Editing a minibinder against a HEPN domain protein

The target is the SAV-6107-like HEPN domain-containing protein from Actinomycetota.

Target sequence: MTTGNAIETKVVVDAHRLLDQAIRIADDGDLVADRAERYRLYYLAALRTAGAALAVLESRRRAPRGQRNAWVRLGAQGSTAPESGVERFADFFAAHSVVRQRIETGLVHDVEQAAVARLRVGLTDFIATTESILADYEQGKASSESRTA

Starting binder: MRDDIEALLRRFRRKAIDPYREAREELGGDREAQEEAEEAFEAEMRRVAEAVREARESGGSDAGLFALAFARFLAVGALAVLLRELVREVRRRR

Modelled complex:
């Protein structure tokens, strides 16, 4: 019996729920004509995806208490477990948070189509990577043992 | 049935990222070509999202749902071909 490496059913259920939400939000965004609204929805989907990845990754290696920024937490996990492949997404989406904030405050001129498309591609890539992380976790793999404990 | 079709479309949407990853490596720092490929990717994702919405709303027969799923499979494959040809065109311009 190994209590430290047990697969937690709640983690799997929560991660799948968050990924399903992310995919639905992305699909909803794809149906929206307004580029700024698509951008906002794709970023929101990325946050849900981060929640799913963090649910798995932080079940193995706790983040410091008090850190709420998803991209900072994801970056920390990516640095500690580079095989997860999440560090590049932390950097990528953190860079987009400023643009998203401007959209929400109403300072938005029309968002460039290229910027929306780049975010959409990054979102798809991140979802696929997170699904791989969850699949590895579900198979009981201990490849990402706690290295920082 | 409908869950199976959605799972198939999710799998093929994920596979569509693979040709983009390959193309990005070959595009190097050519920002214009990268933006063209990214815009083509988003356009295809929007087409697939519309098809999924229509399938959810139609409630059609099993055969009709299968035919629609197969048509979307071909559309994702067409994306892969189009992205590959874009990479070739960019390389020809260099």
């Amino acid at each position: 019996m190994t209590t430290g490496n047990a697969i937690e059913t709640k983690v799997v259920v929560d991660a799948h729920r968050l990924l399903d939400q992310a995919i639905r939000i992305a699909d909803d965004g794809d149906l929206v004509a307004d580029r700024a609204e698509r951008y906002r929805l794709y970023y929101l989907a990325a946050l849900r995806t981060a929640g799913a990845a963090l649910a798995v990754l932080e079940s193995r290696r706790r983040a410091p208490r008090g850190q709420r920024n998803a991209w900072v937490r994801l970056g920390a996990q990516g640095s500690t477990a580079p095989e997860s492949g999440v560090e590049r997404f932390a950097d990528f989406f953190a860079a987009h948070s400023v643009v998203r904030q401007r959209i929400e405050t109403g300072l938005v001129h029309d968002v460039e189509q290229a910027a929306v498309a780049r975010l959409r591609v990054g979102l798809t890539d991140f979802i696929a990577t997170t699904e791989s992380i969850l699949a590895d976790y579900e198979q009981g793999k201990a490849s990402s043992e706690s290295r920082t404990a | 049935m409908r869950d199976d079709i959605e799972a198939l479309l999710r799998r093929f949407r994920r596979k569509a990222i693979d040709p983009y990853r390959e193309a990005r490596e070959e595009l190097g720092g050519d920002r214009e070509a990268q933006e063209e490929a990214e815009e083509a990717f988003e356009a295809e994702m929007r087409r697939v999202a519309e098809a999924v919405r229509e399938a959810r709303e139609s409630g059609g027969s099993d055969a009709g749902l299968f035919a629609l799923a197969f048509a979307r499979f071909l559309a994702v494959g067409a994306l892969a071909v189009l992205l590959r040809e874009l990479v070739r065109e960019v390389r020809r311009r260099r």

Every structure and binding effect described here is predicted by computation rather than measured.

Trial 1. Should phenylalanine in place of Arg10 and glycine in place of Glu42 go into the binder?

Result: No; predicted binding falls sharply against the starting design, our reference, and no reliable complex emerges. Binder Arg10 only grazes target Glu131. Binder Glu42, however, forms a salt bridge with target Arg38, hydrogen-bonds to Tyr42 and Gln113, and rests against Ala117 and Arg120. Losing that network is the likelier cause.

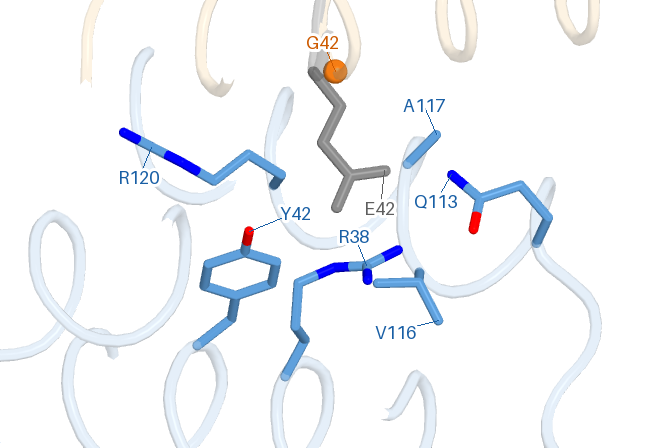
Glycine in place of Glu42 near target Arg38, Tyr42 and Gln113, with the old side chain gray, the new residue orange and target residues blue. In every panel, a dashed line is a polar contact in that particular model; the text counts only contacts that most of the models share.

Trial 2. Is the variant with lysine in place of Glu38 and leucine in place of Glu42 a gain, a loss or neutral?

Result: A large predicted loss, with the binder's placement uncertain. Binder Glu38 lies against target Ala117, Arg118 and Val121, so lysine may be repelled by the arginine. Leucine cannot supply Glu42's polar bonds.

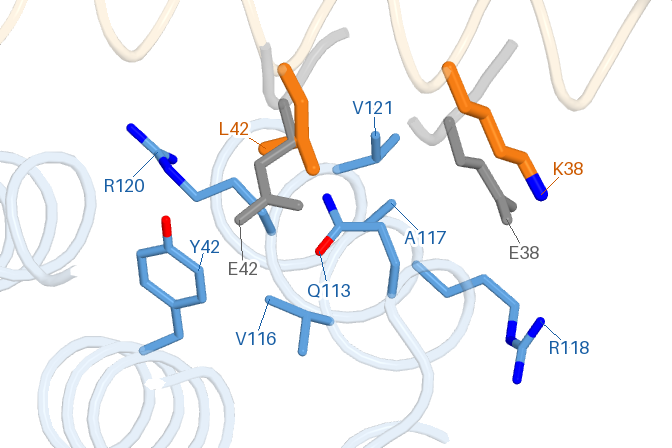
Lysine in place of Glu38 and leucine in place of Glu42, with target Tyr42, Arg118 and Arg120.

Trial 3. What happens to affinity with methionine in place of Glu39 and isoleucine in place of Glu42?

Result: Predicted affinity drops steeply, and the docking is unresolved. Binder Glu39 touches target Gln113, Ala114 and Ala117 without a salt bridge. Suspicion falls more on isoleucine, which offers target Arg38 no countercharge.

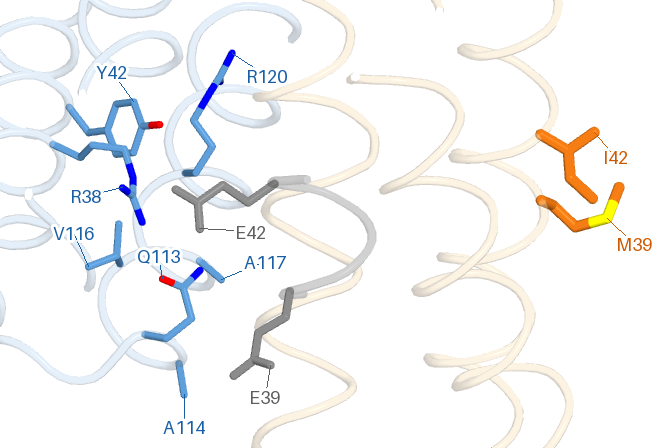
Methionine in place of Glu39 and isoleucine in place of Glu42, with target Arg38, Gln113 and Ala114.

Trial 4. Should phenylalanine in place of Gln34 and glycine in place of Met45 be adopted?

Result: No; modelled binding is far weaker, with no dependable arrangement. Binder Gln34 has no lasting target contact, while Met45 leans on target Arg120. Glycine removes that side chain and may loosen the binder's second helix.

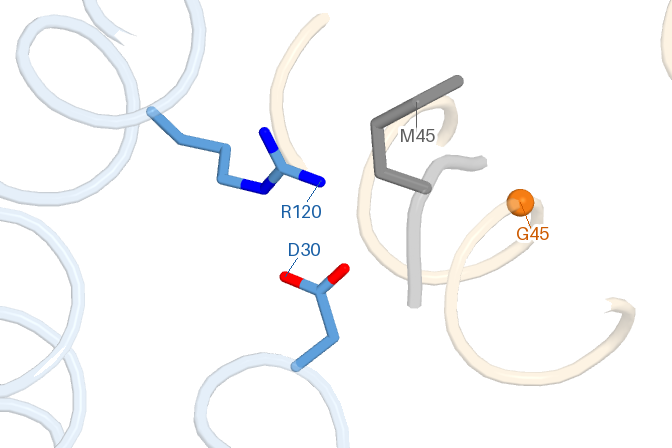
Glycine in place of Met45, with target Asp30 and Arg120.

Trial 5. Do methionine in place of Arg13, tyrosine in place of Arg14 and tyrosine in place of Arg46 make a gain, a loss or no difference?

Result: A large computed loss, leaving the complex undefined. Binder Arg13 and Arg14 merely brush the target. Arg46 hydrogen-bonds to the backbone of target Asp30 and Val32, despite lying near the positive Arg38. Tyrosine probably cannot reproduce those bonds.

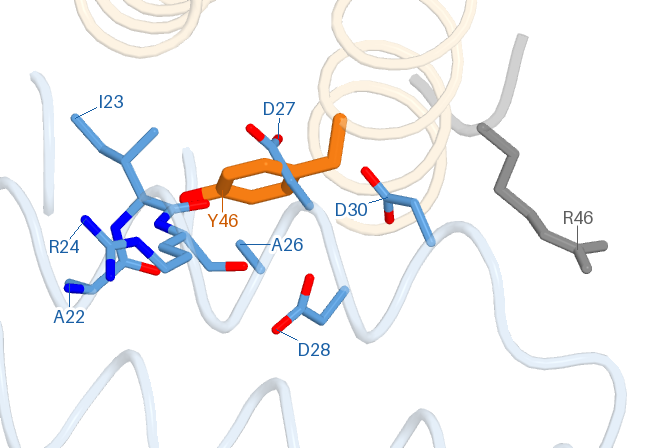
Tyrosine in place of Arg46, superimposed on the reference, with target Arg24, Asp27 and Asp30.

Trial 6. How does affinity respond to leucine in place of Met45 and glutamate in place of Arg47?

Result: Predicted affinity falls a long way, and the binder finds no clear position. Branched leucine may fit target Arg120 less well than flexible methionine. Binder Arg47 has no stable target contact, but reversing its charge could matter indirectly.

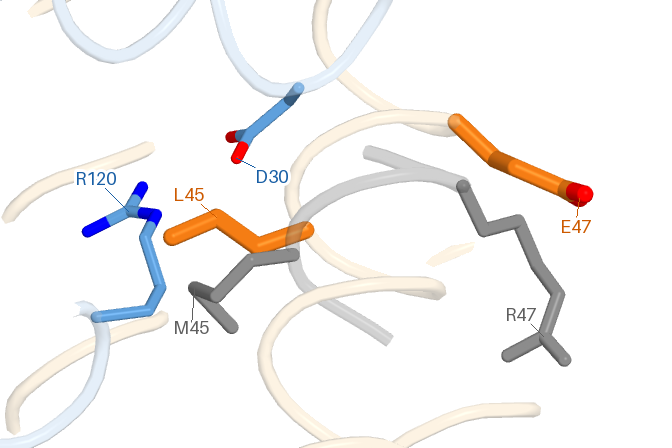
Leucine in place of Met45 and glutamate in place of Arg47, with target Asp30 and Arg120.

Trial 7. Should aspartate in place of Glu39 and leucine in place of Phe41 go forward?

Result: No; predicted binding suffers badly, with no trustworthy docking. Binder Phe41 covers target Val121 and Thr124, a patch that smaller leucine may fill poorly. Aspartate also brings its charge closer to the backbone and favors helices less than glutamate.

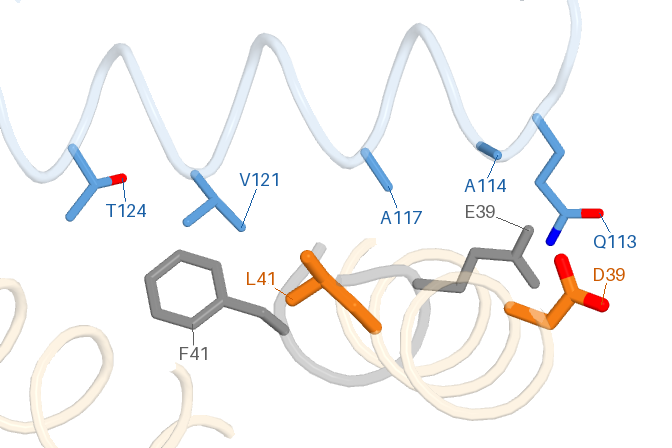
Aspartate in place of Glu39 and leucine in place of Phe41, with target Gln113, Val121 and Thr124.

Trial 8. Is lysine in place of Arg46, with proline in place of Ala49 and serine in place of Glu50, a gain, a loss or neutral?

Result: A large predicted loss, with the complex in doubt. Binder Ala49 sits against target Asp30 and Leu31, and Glu50 against Leu31. Proline could kink this helix, while lysine lacks arginine's broad hydrogen-bonding group.

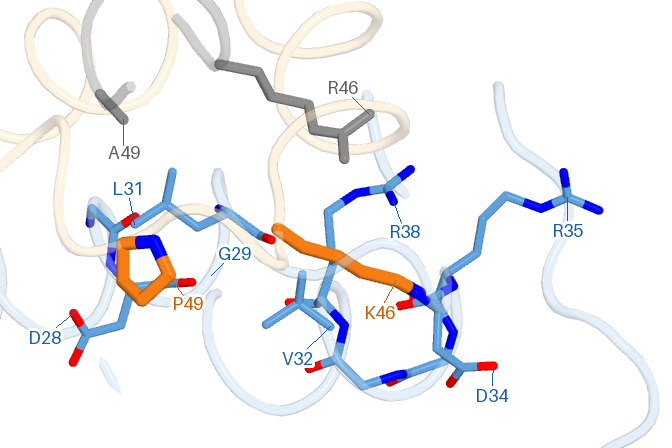
Lysine in place of Arg46 and proline in place of Ala49, superimposed on the reference, with target Leu31, Val32 and Arg38.

Trial 9. What happens to affinity with valine in place of Glu39 and arginine in place of Val52?

Result: Predicted affinity rises, and this variant becomes the reference. Binder Val52 had no consistent target contact, whereas the longer, positive Arg52 forms a salt bridge with target Asp27. Val39 keeps contact with target Gln113 but gives up Ala114 and Ala117. The new charge pair is a plausible cause, though neither edit is tested alone.

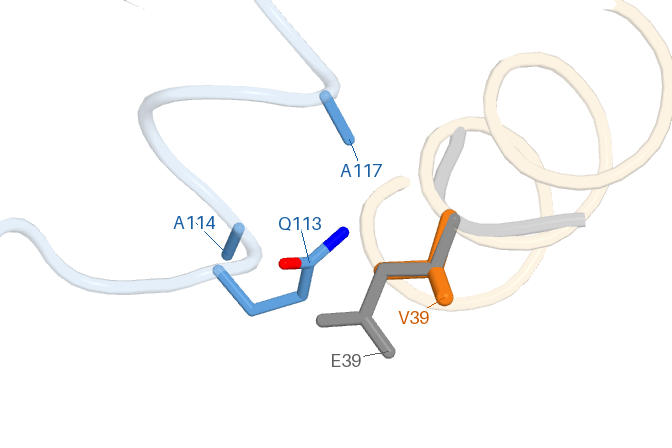
Valine in place of Glu39, with target Gln113, Ala114 and Ala117.

Trial 10. Should leucine in place of Ile17, isoleucine in place of Glu44 and glutamate in place of Ala80 be adopted?

Result: Yes; predicted binding improves, and all three join the reference. Binder Leu17 retains target Asp125 but leaves Thr124, which binder Arg13 now touches. Positions 44 and 80 stay off the interface. Binder Val39 reaches target Ala117, and Arg52 adds a hydrogen bond to the Asp27 backbone, while binder Arg72 loses its salt bridge to Asp27. The binder may be settling differently, but no single edit explains the gain.

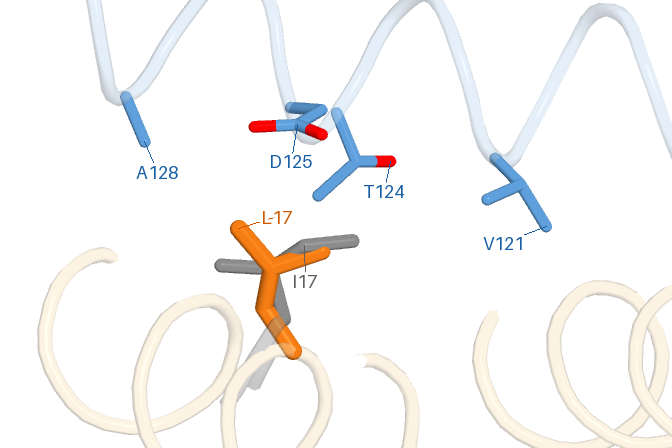
Leucine in place of Ile17, with target Val121, Thr124, Asp125 and Ala128.

Trial 11. Are tyrosine in place of Phe41 and alanine in place of Arg46 a gain, a loss or neutral?

Result: A large modelled loss, without a credible complex. Alanine removes the binder's bonds from position 46 to the backbone of target Asp30 and Val32. Tyrosine's hydroxyl may also crowd the patch at target Val121 and Thr124.

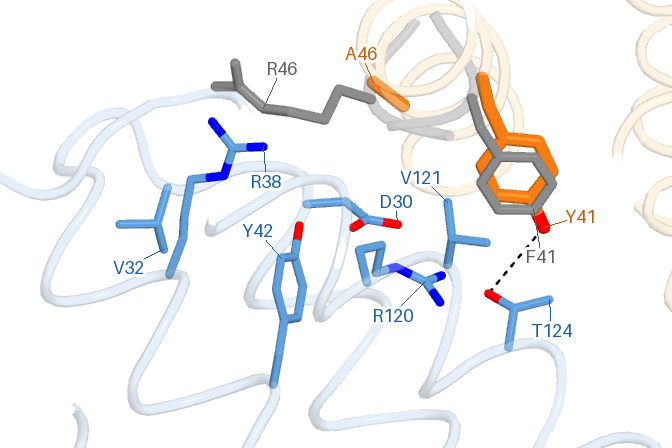
Tyrosine in place of Phe41 and alanine in place of Arg46, with target Asp30, Val32, Val121 and Thr124.

Trial 12. What do serine in place of Leu17, glutamine in place of Glu38 and methionine in place of Phe41 do to affinity?

Result: Predicted affinity plunges, and the placement is unclear. Binder Glu38 now has a salt bridge to target Arg118, which neutral glutamine cannot keep. Serine offers target Asp125 less surface, and methionine lacks the ring that covers target Val121. Any could contribute.

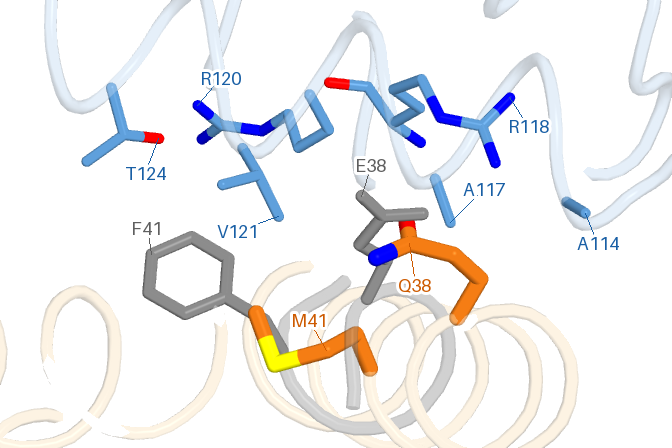
Glutamine in place of Glu38 and methionine in place of Phe41, with target Arg118, Val121 and Thr124.

Trial 13. Should glutamate in place of Arg14, glutamate in place of Leu17 and valine in place of Arg52 go forward?

Result: No; computed binding is much weaker, and the docking uncertain. Valine forfeits binder Arg52's salt bridges, which now reach target Asp27 and Asp30. Glu17 would put a negative charge beside target Asp125, probably adding repulsion. Binder Arg14 has no persistent contact to lose.

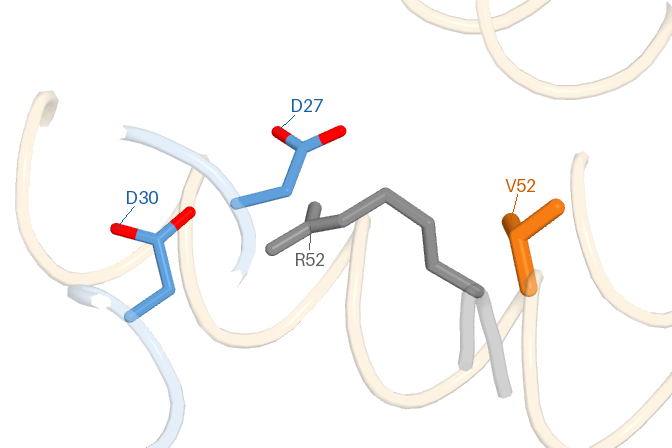
Valine in place of Arg52, with target Asp27 and Asp30.

Trial 14. Do histidine in place of Arg10 and phenylalanine in place of Leu17 make a gain, a loss or no difference?

Result: A large predicted loss. Binder His10 hydrogen-bonds to target Glu131 where Arg10 had a salt bridge. Phe17 touches target Thr124 as well as Asp125, but binder Arg13 loses both Thr124 and its own salt bridge to Glu131. The ring may displace Arg13, so wider contact at one position need not help.

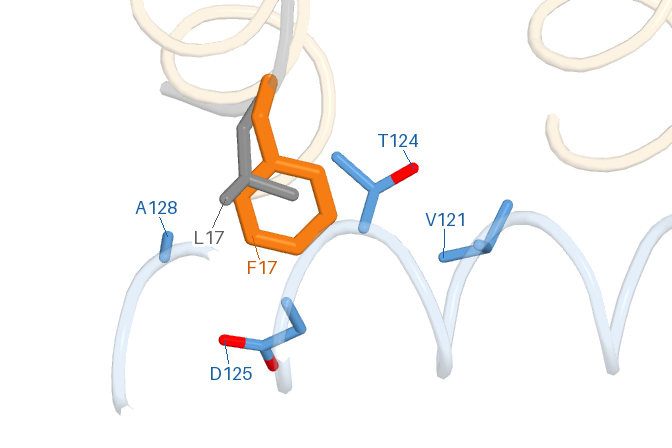
Phenylalanine in place of Leu17, with target Val121, Thr124, Asp125 and Ala128.

Trial 15. What happens to affinity with arginine in place of Glu38, glutamine in place of Arg52 and tryptophan in place of Arg56?

Result: Predicted affinity falls steeply, and the binder docks differently. Its Arg38 now meets target Ser132, Gln52 meets Arg120 and Thr124, and Trp56 meets Asp30, Arg38 and Gln113. The original side chains formed salt bridges with target Arg118, Asp27 and Asp30, which probably helped fix the reference's orientation.

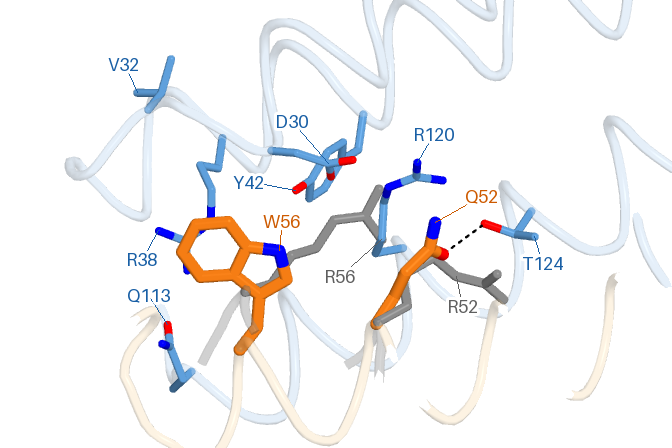
Glutamine in place of Arg52 and tryptophan in place of Arg56, with the designs superimposed and target Asp30, Arg38, Arg120 and Thr124 drawn.

Trial 16. Should lysine in place of Arg14 and arginine in place of Glu42 be adopted?

Result: No; predicted binding is far poorer, with no convincing complex. The edit at binder position 14 is conservative and off the interface. Arg42 would bring positive charge toward target Arg38 and Arg120, the likelier problem.

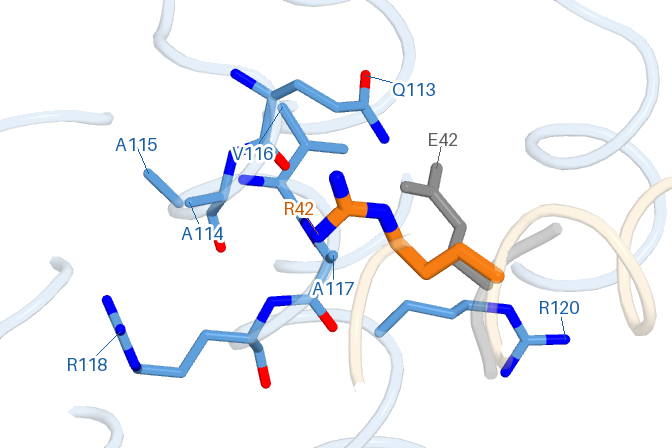
Arginine in place of Glu42, with target Gln113, Val116, Ala117 and Arg120.

The best design comes from trial 10, carrying Leu17, Val39, Ile44, Arg52 and Glu80. Its interface is confidently modelled, and its predicted binding far exceeds the starting design's.

Final binder: MRDDIEALLRRFRRKALDPYREAREELGGDREAQEEAEVAFEAIMRRVAEARREARESGGSDAGLFALAFARFLAVGALEVLLRELVREVRRRR

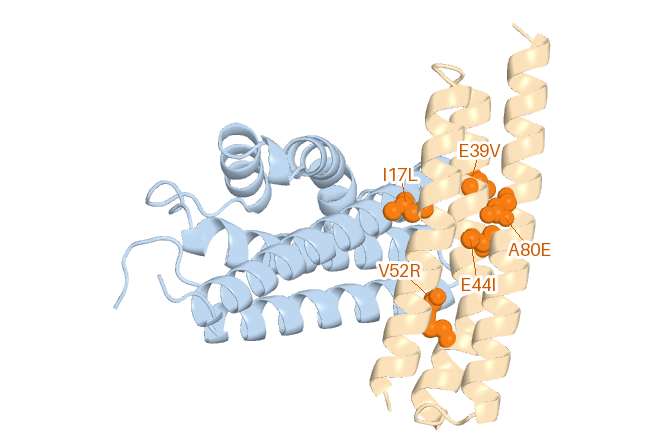
The final complex, with the target pale blue, the binder pale orange and the changed side chains as orange spheres.

The predictions favor charges matched to each part of this target, though edits always came in groups, so individual roles are inferred. On the binder's second helix, keep Glu42 for target Arg38, Tyr42 and Gln113, and Glu38 for target Arg118. Keep Arg46 for the backbone of target Asp30 and Val32, and Arg52 and Arg56 for the acidic patch around target Asp27. On the first helix, Arg10 and Arg13 pair with target Glu131, and Arg21 with Asp125.

For packing, the predictions favor Phe41 over target Val121 and Thr124, Met45 against target Arg120, and a medium aliphatic residue at binder position 17, while position 39 accepts valine. Avoid uncharged or positive residues at binder positions 38 and 42, replacements for Arg46, small, acidic or aromatic residues at 17, and glycine or proline within the second helix.